Tuning a minibinder against a mycobacterial hemophore-related protein

The target is a hemophore-related protein from Mycobacteriaceae, and the sequence used here may be a single domain of it. The binding site is mostly helical and rich in nonpolar side chains, with serines and glutamines among them.

Target sequence: MNTTCSYSQVMGALNAQSPMAGASPAVQSVLGQFLEAPRDQRQRMAEGIAAQPANQPYLGLLQTVFDTCNNF

Starting binder, 92 residues: SNTRKYYFILLIAVLKALMKAERVFKALKKNGSGDTRYYKRIALAAIIEALDDAVDDIIERMKEDGEDEEAIEEIRRLSEKDKEFLERFIEQ

Predicted structure:
């Protein structure tokens, strides 16, 4: 979650992982809001979500997106 | 404020709905059945119900935290846009 990628790079990486998620207007808007947050706030939010084991696959998707976004 | 955490919780709920829908719709397309629209509607109804339950929980928590009505309505608006987006795939 501590990426320095632009919104455009993040969206490119998301589209590569899930075309439907990347095309969603809600995802586009909310992911933009998330990236506007300071990096320490993003980390705290992710930690709060990670406390729920059922959320792990979706956090894992976002982590992969943030780990690969430099390629876009 | 805590508004951004609710957007992040919504992001997770929406990703869950979209990825479930994507998996189901891909499976139905591969089978080429003439009744795929019927099964898409059944699957979509279940996915939307789960998303609505998650959004209701988010809104309840926002109210407990004293979030203003404008922020609550934005959460509703985003979830409604996602439901409209999902319904477009029934016709494919």
């Amino acid at each position: 979650m501590n990426t320095t990628c632009s919104y455009s790079q993040v969206m490119g990486a998301l589209n590569a992982q899930s075309p439907m998620a990347g095309a969603s207007p809600a995802v586009q808007s909310v992911l933009g809001q998330f990236l506007e947050a300071p990096r320490d706030q993003r980390q705290r939010m992710a930690e709060g979500i990670a406390a729920q084991p059922a959320n792990q696959p979706y956090l894992g998707l976002l982590q992969t997106v943030f780990d690969t976004c430099n390629n876009f | 404020s805590n508004t951004r955490k609710y957007y992040f919780i919504l992001l997770i709920a929406v990703l869950k709905a979209l990825m479930k829908a994507e998996r189901v719709f891909k499976a139905l397309k591969k089978n080429g059945s003439g009744d795929t629209r019927y099964y898409k509607r059944i699957a979509l109804a279940a996915i939307i119900e789960a998303l609505d339950d998650a959004v209701d929980d988010i809104i309840e928590r926002m109210k407990e935290d004293g979030e203003d009505e404008e922020a609550i309505e934005e959460i509703r608006r985003l979830s409604e846009k996602d439901k409209e987006f999902l319904e477009r795939f029934i016709e494919q």

The binder's first helix lies across target residues that include V27, V30, F34, M45, I49, Y58 and L62, while its third helix meets the stretch from M20 to A26. All structures and effects on binding described here come from computational prediction, not from laboratory tests. Each variant is made from and compared with the reference, the best design so far. Mutations always refer to the binder.

R4Q/K81R/F85R is computed to be strongly unfavorable. In the reference, binder R4 hydrogen-bonds to target Q41, K81 rests against target P25, and F85 covers target M20, A23, S24 and P25. Afterward, Q4 only grazes the target, R81 has no stable partner, and R85 retains just P25. Replacing an aromatic ring with a charge on a largely nonpolar patch is plausibly costly, but all three positions lose contacts and may share the blame.

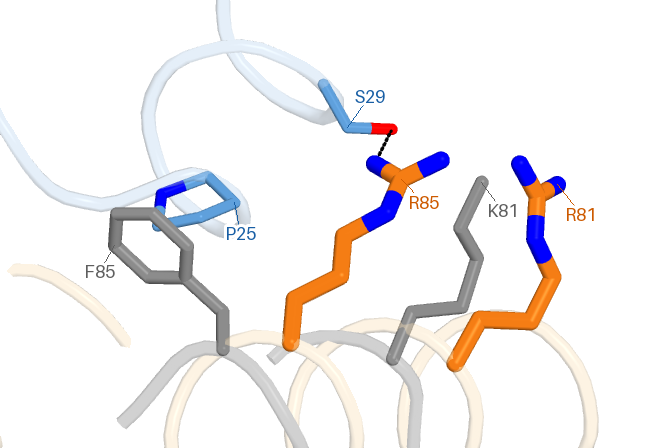
F85R and K81R near target P25 and S29, with the old binder laid onto the new pose, old side chains in gray, new ones in orange and target residues in blue. Only one of the repeated predictions is pictured each time, with dashes for its possible hydrogen bonds; the text follows the consensus of the predictions, so the two can differ.

L11A brings a large predicted loss. The leucine sits in the first helix against target V27, V30 and L62, and with alanine there the complex cannot be modelled with confidence. A lone methyl group probably leaves this hydrophobic hollow unfilled.

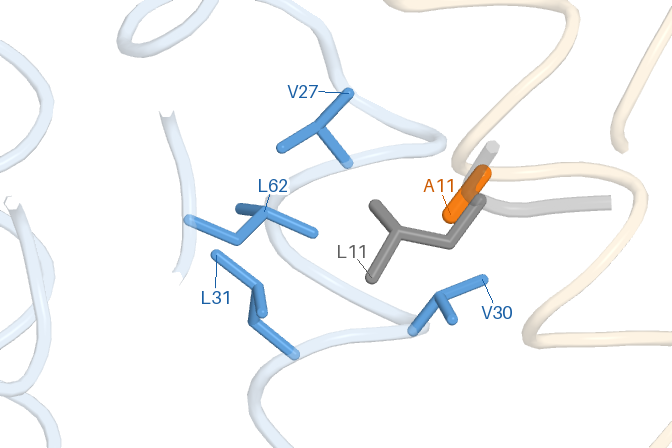
L11A with target V27, V30, L31 and L62.

L11Y also scores far below the reference. Tyrosine reaches the same target residues as leucine, but its neighbors shift: binder I12 loses target N55 and L59, and binder L15 trades target L62 for L61. The bulky ring may keep the helix from seating properly.

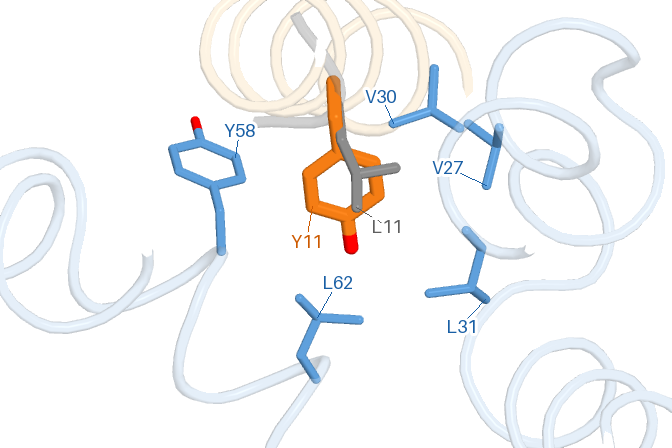
L11Y with target V27, V30, L31, Y58 and L62.

L11V is predicted to be strongly deleterious. Valine keeps target V30 but falls short of V27 and L62, and binder L18 loses target S24. With smaller and larger replacements both faring poorly, position 11 appears to need leucine's size and shape as well as its hydrophobicity.

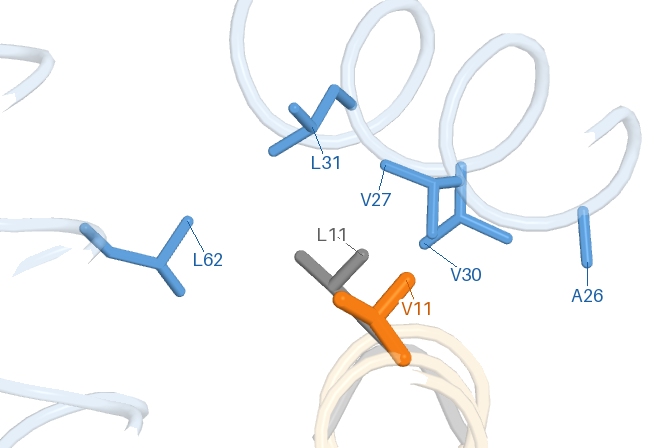
L11V with target A26, V27, V30, L31 and L62.

L78Q produces a large predicted loss. In the third helix, L78 only brushes target A26, S29 and V30. Glutamine adds a hydrogen bond to S29, while binder I12 loses target L59. These small changes do not explain so large an effect, but they show that a new hydrogen bond is no guarantee of improvement.

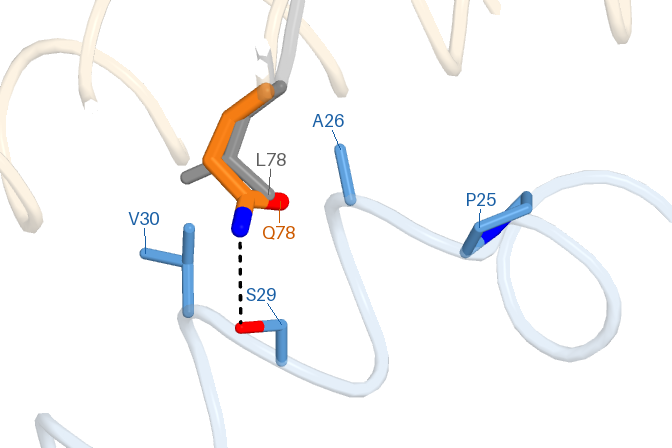
L78Q with target P25, A26, S29 and V30.

K16Y/M19V/L78A is computed to be highly unfavorable. Binder K16 and M19 originally lie against target Y58, with M19 also reaching L61 and L78 skirting the site. The variant gives no reliable bound structure, so the loss cannot be traced to a particular contact or mutation.

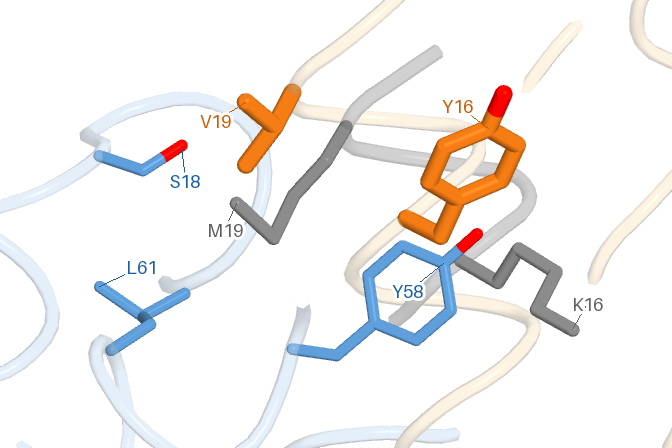
M19V and K16Y with target S18, Y58 and L61.

M19L is predicted to be beneficial and becomes the new reference. Leucine touches target Y58 and L61 just as methionine does, so the contacts alone do not account for the gain. Leucine is less flexible and suits a helix well, and it may cover the same surface with less loss of freedom.

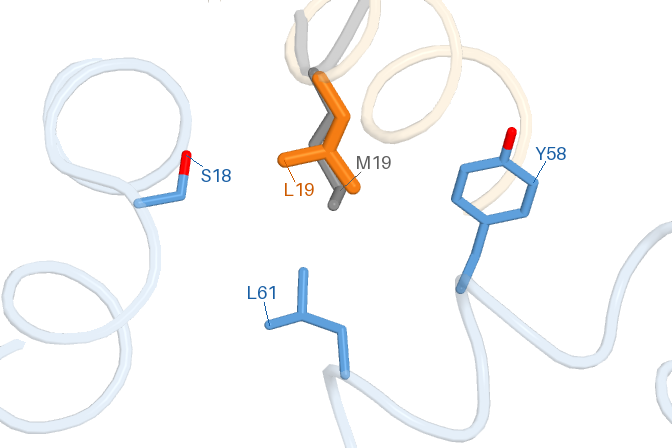
M19L with target S18, Y58 and L61.

L11F/F85I scores far below this reference. It alters both the leucine against target V27, V30 and L62 and the ring over target M20 and P25, and no dependable pose emerges. The result fits the earlier sensitivity of position 11, though F85I may contribute too.

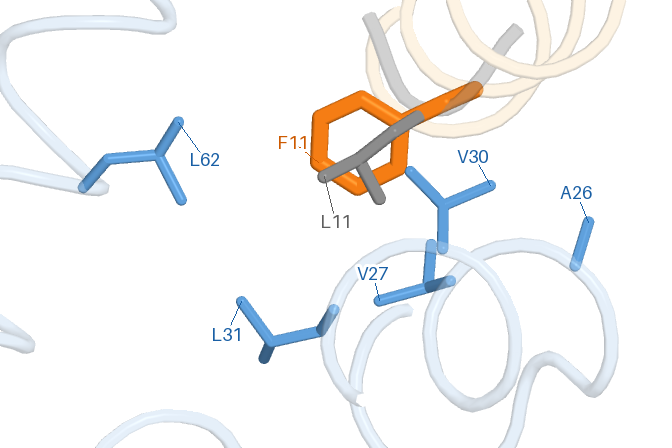
L11F with target A26, V27, V30, L31 and L62.

K5Y/I12M yields a predicted gain, and both mutations are carried forward. Where binder K5 hardly reaches target M45, tyrosine lies against M45, G48 and I49. M12 keeps the isoleucine's partners, target I49, N55, Y58 and L59. Elsewhere, binder R4 gains target M45 and L15 gains target Y58, while F8 loses target L59. Wider nonpolar coverage is a reasonable explanation, but neither mutation is tested alone.

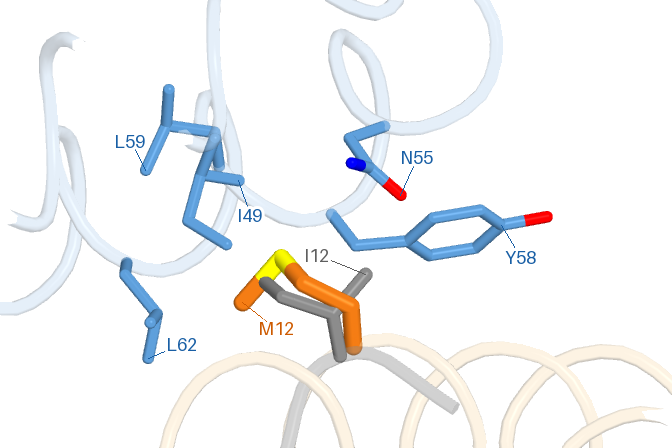
I12M with target I49, N55, Y58, L59 and L62.

R4L/Y7N/F8L is computed to be favorable and joins the reference. Binder L4 gives up arginine's hydrogen bond to target Q41 and its contact with A37, and lies against Q33, Q41 and M45. N7 stays on target V30 and turns tyrosine's packing with Q33 into a hydrogen bond. L8 keeps target F34, M45 and I49 but loses A46 and L62. Smaller side chains may let this end of the helix fit more comfortably, although the credit belongs to the set.

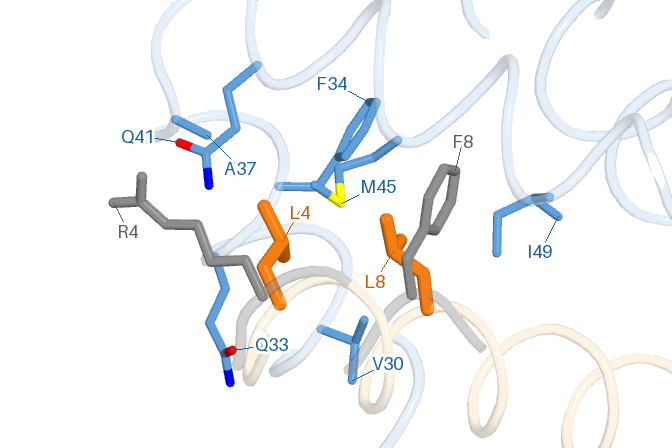
F8L and R4L with target V30, Q33, F34, A37, Q41, M45 and I49.

L15V/E74H is predicted to be strongly deleterious. Binder L15 spans target Y58 and L62, whereas valine reaches only Y58. Binder E74 is marginally in touch with target S29 and Q33, and histidine makes no lasting contact. The shortened side chain at 15, which also suits a helix less well, is the likelier cause, but it is not isolated.

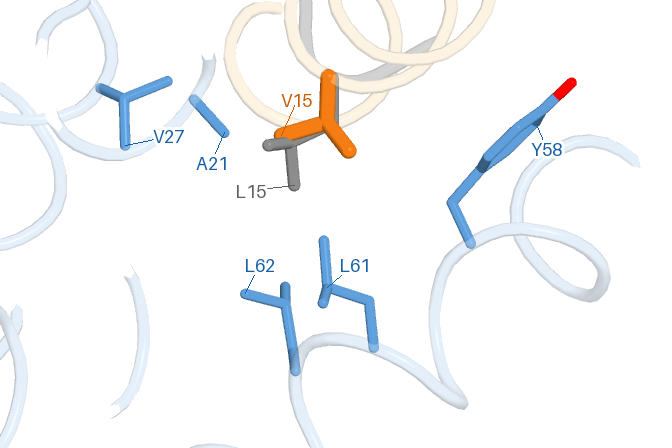
L15V with target A21, V27, Y58, L61 and L62.

V14I/L19I/E22K scores below the reference. Binder I14 stays on target A26, but I19 loses target L61. Lysine at 22 forfeits the glutamate's hydrogen bonds to target S18 and the backbone of M20, as expected when an acceptor gives way to a donor. Binder L11, L15 and L18 also shed contacts, so the loss may have several sources.

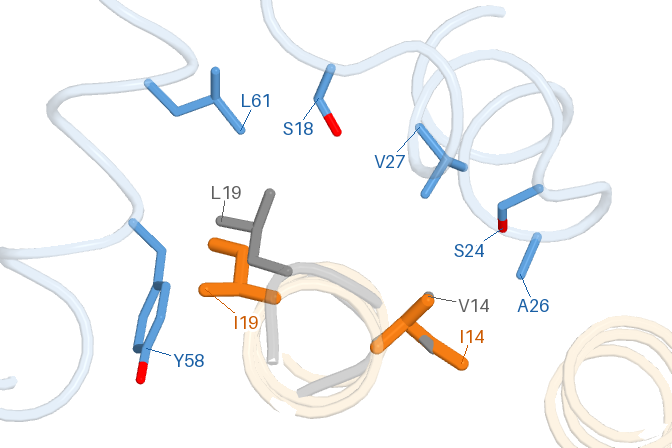
V14I and L19I with target S18, S24, A26, V27, Y58 and L61.

L15Q/L19V is computed to be unfavorable. Binder Q15 touches target L14, L61 and L62 and hydrogen-bonds to Q17 and the backbone of L61 and L62, while V19 keeps L61. Both positions let go of target Y58, and contacts rearrange as far away as binder L4. The new bonds apparently do not repay the lost packing and the cost of removing water from an amide.

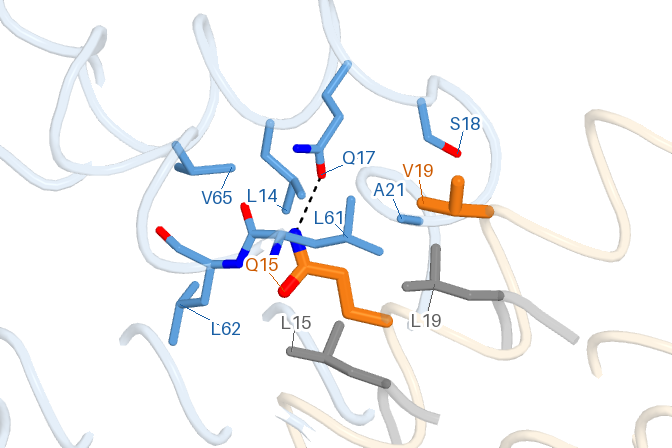
L15Q and L19V with target L14, Q17, S18, A21, L61, L62 and V65.

L15F leads to a predicted loss. Phenylalanine keeps the leucine's partners, target Y58 and L62, and adds A21, V27 and L61. The broader contact does not explain the outcome, though a rigid ring may crowd a space that leucine fills without strain.

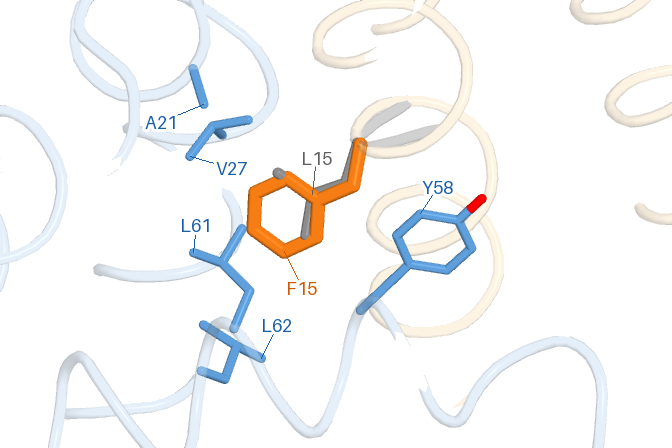
L15F with target A21, V27, Y58, L61 and L62.

V14K/F25D scores far below the reference. Binder V14 sits on target A26 and F25 lies just within reach of target M20. With both charged, the binder has no confidently predicted placement. Charges beside nonpolar surface could disturb the interface or the binder's own fold, and the two mutations cannot be separated.

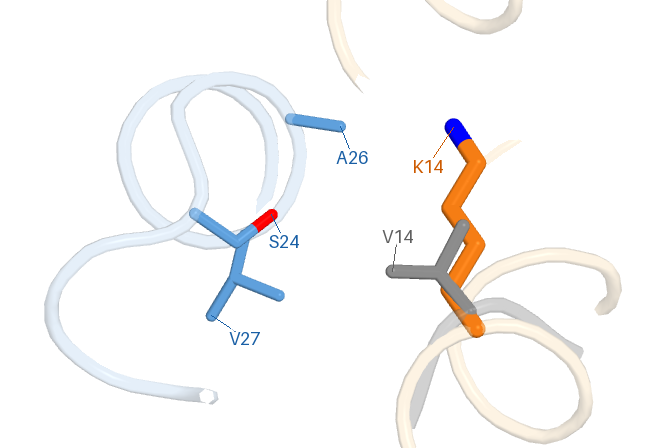
V14K with target S24, A26 and V27.

L18M/E74G/F89V is predicted to be neutral, so the reference stays. Binder M18 keeps target M20 and S24 and adds A21. V89 still touches M20, which binder F25 now joins, and G74 loses the glutamate's faint contacts. Unless opposing effects cancel, these positions have some latitude, perhaps because M20 remains covered.

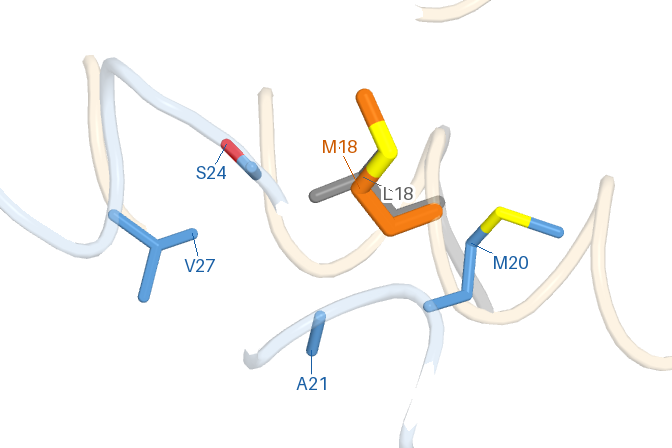
L18M with target M20, A21, S24 and V27.

K16Y/D82N causes a large predicted loss. Tyrosine at 16 rests on target Y58 as lysine does. Binder D82 hydrogen-bonds to target S24 and the backbone of A26, but asparagine makes neither bond, and several other contacts shift. A carboxylate is well suited to hydroxyl and backbone NH donors, which points to D82N. However, K16Y appears in an earlier variant with a large loss and cannot be excluded.

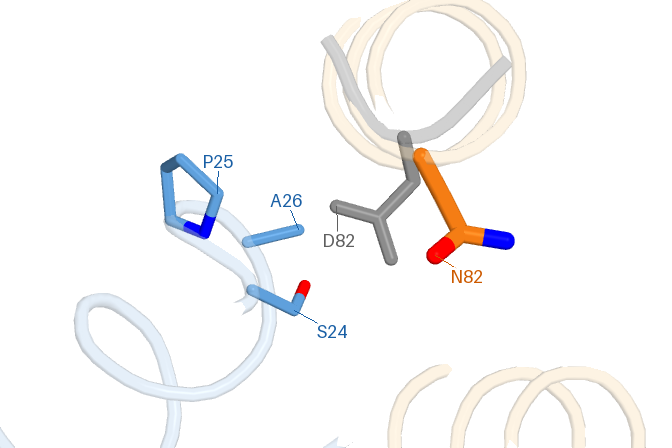
D82N with target S24, P25 and A26.

L8M scores about level with the reference and is not kept. Methionine retains target F34, M45 and I49 and adds V30, while binder L4 loses target Q41. This pocket seems to accept either aliphatic side chain.

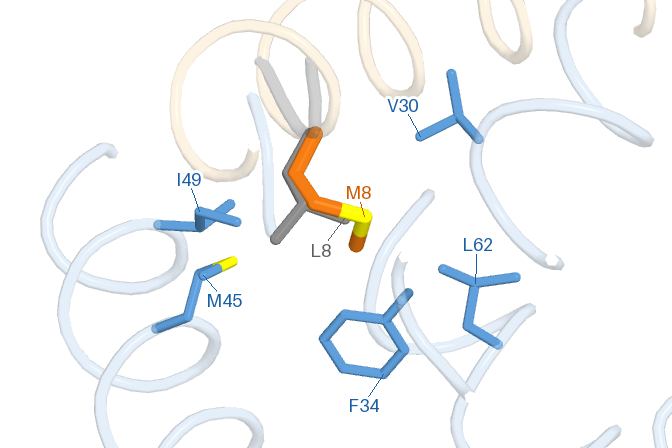
L8M with target V30, F34, M45, I49 and L62.

Y5F is computed to be neutral, leaving the reference unchanged. Phenylalanine lies on target M45 and I49 like tyrosine and also touches G48. The hydroxyl therefore appears to add little.

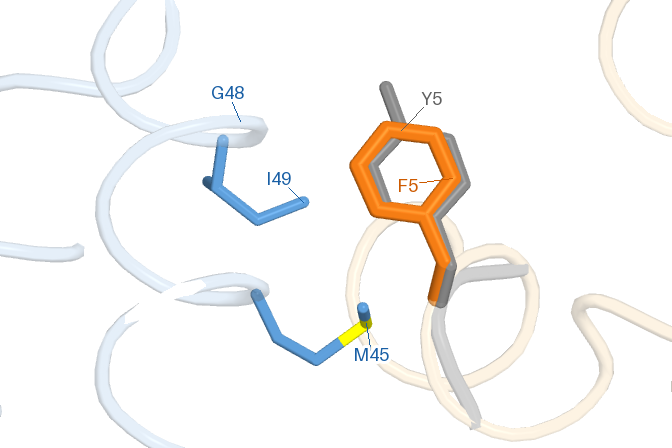
Y5F with target M45, G48 and I49.

The best design overall carries R4L/K5Y/Y7N/F8L/I12M/M19L, all in the first helix. It scores far above the starting binder, and its interface is predicted with confidence.

Final sequence: SNTLYYNLILLMAVLKALLKAERVFKALKKNGSGDTRYYKRIALAAIIEALDDAVDDIIERMKEDGEDEEAIEEIRRLSEKDKEFLERFIEQ

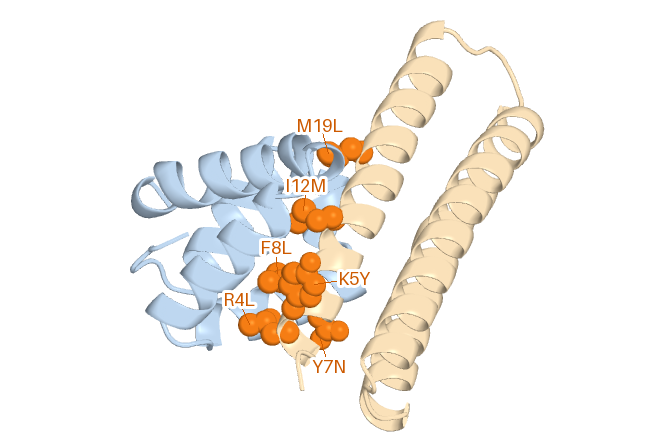
The final complex, with the target in pale blue, the binder in pale orange and side chains that differ from the start as orange spheres.

For this target, the predictions favor a closely fitted hydrophobic helix face built on leucines. Binder position 11 has the clearest preference, for leucine against target V27, V30 and L31, followed by leucines at 15 and 19 around target Y58, L61 and L62. Leucine or methionine suits position 8 near target F34, M45 and I49, and either tyrosine or phenylalanine suits position 5. Binder L4, N7 and M12 are favored as parts of combined changes.

At the other end of the site, the predictions support keeping binder E22 and D82 as hydrogen-bond acceptors and F85 over target M20 to P25, though that evidence also comes from combinations. Binder L78 is best retained despite its light contact. The changes to avoid, by these models, are smaller or aromatic side chains at 11 and 15, beta-branched ones at 19, new charges against nonpolar surface, and hydrogen bonds gained by giving up a leucine.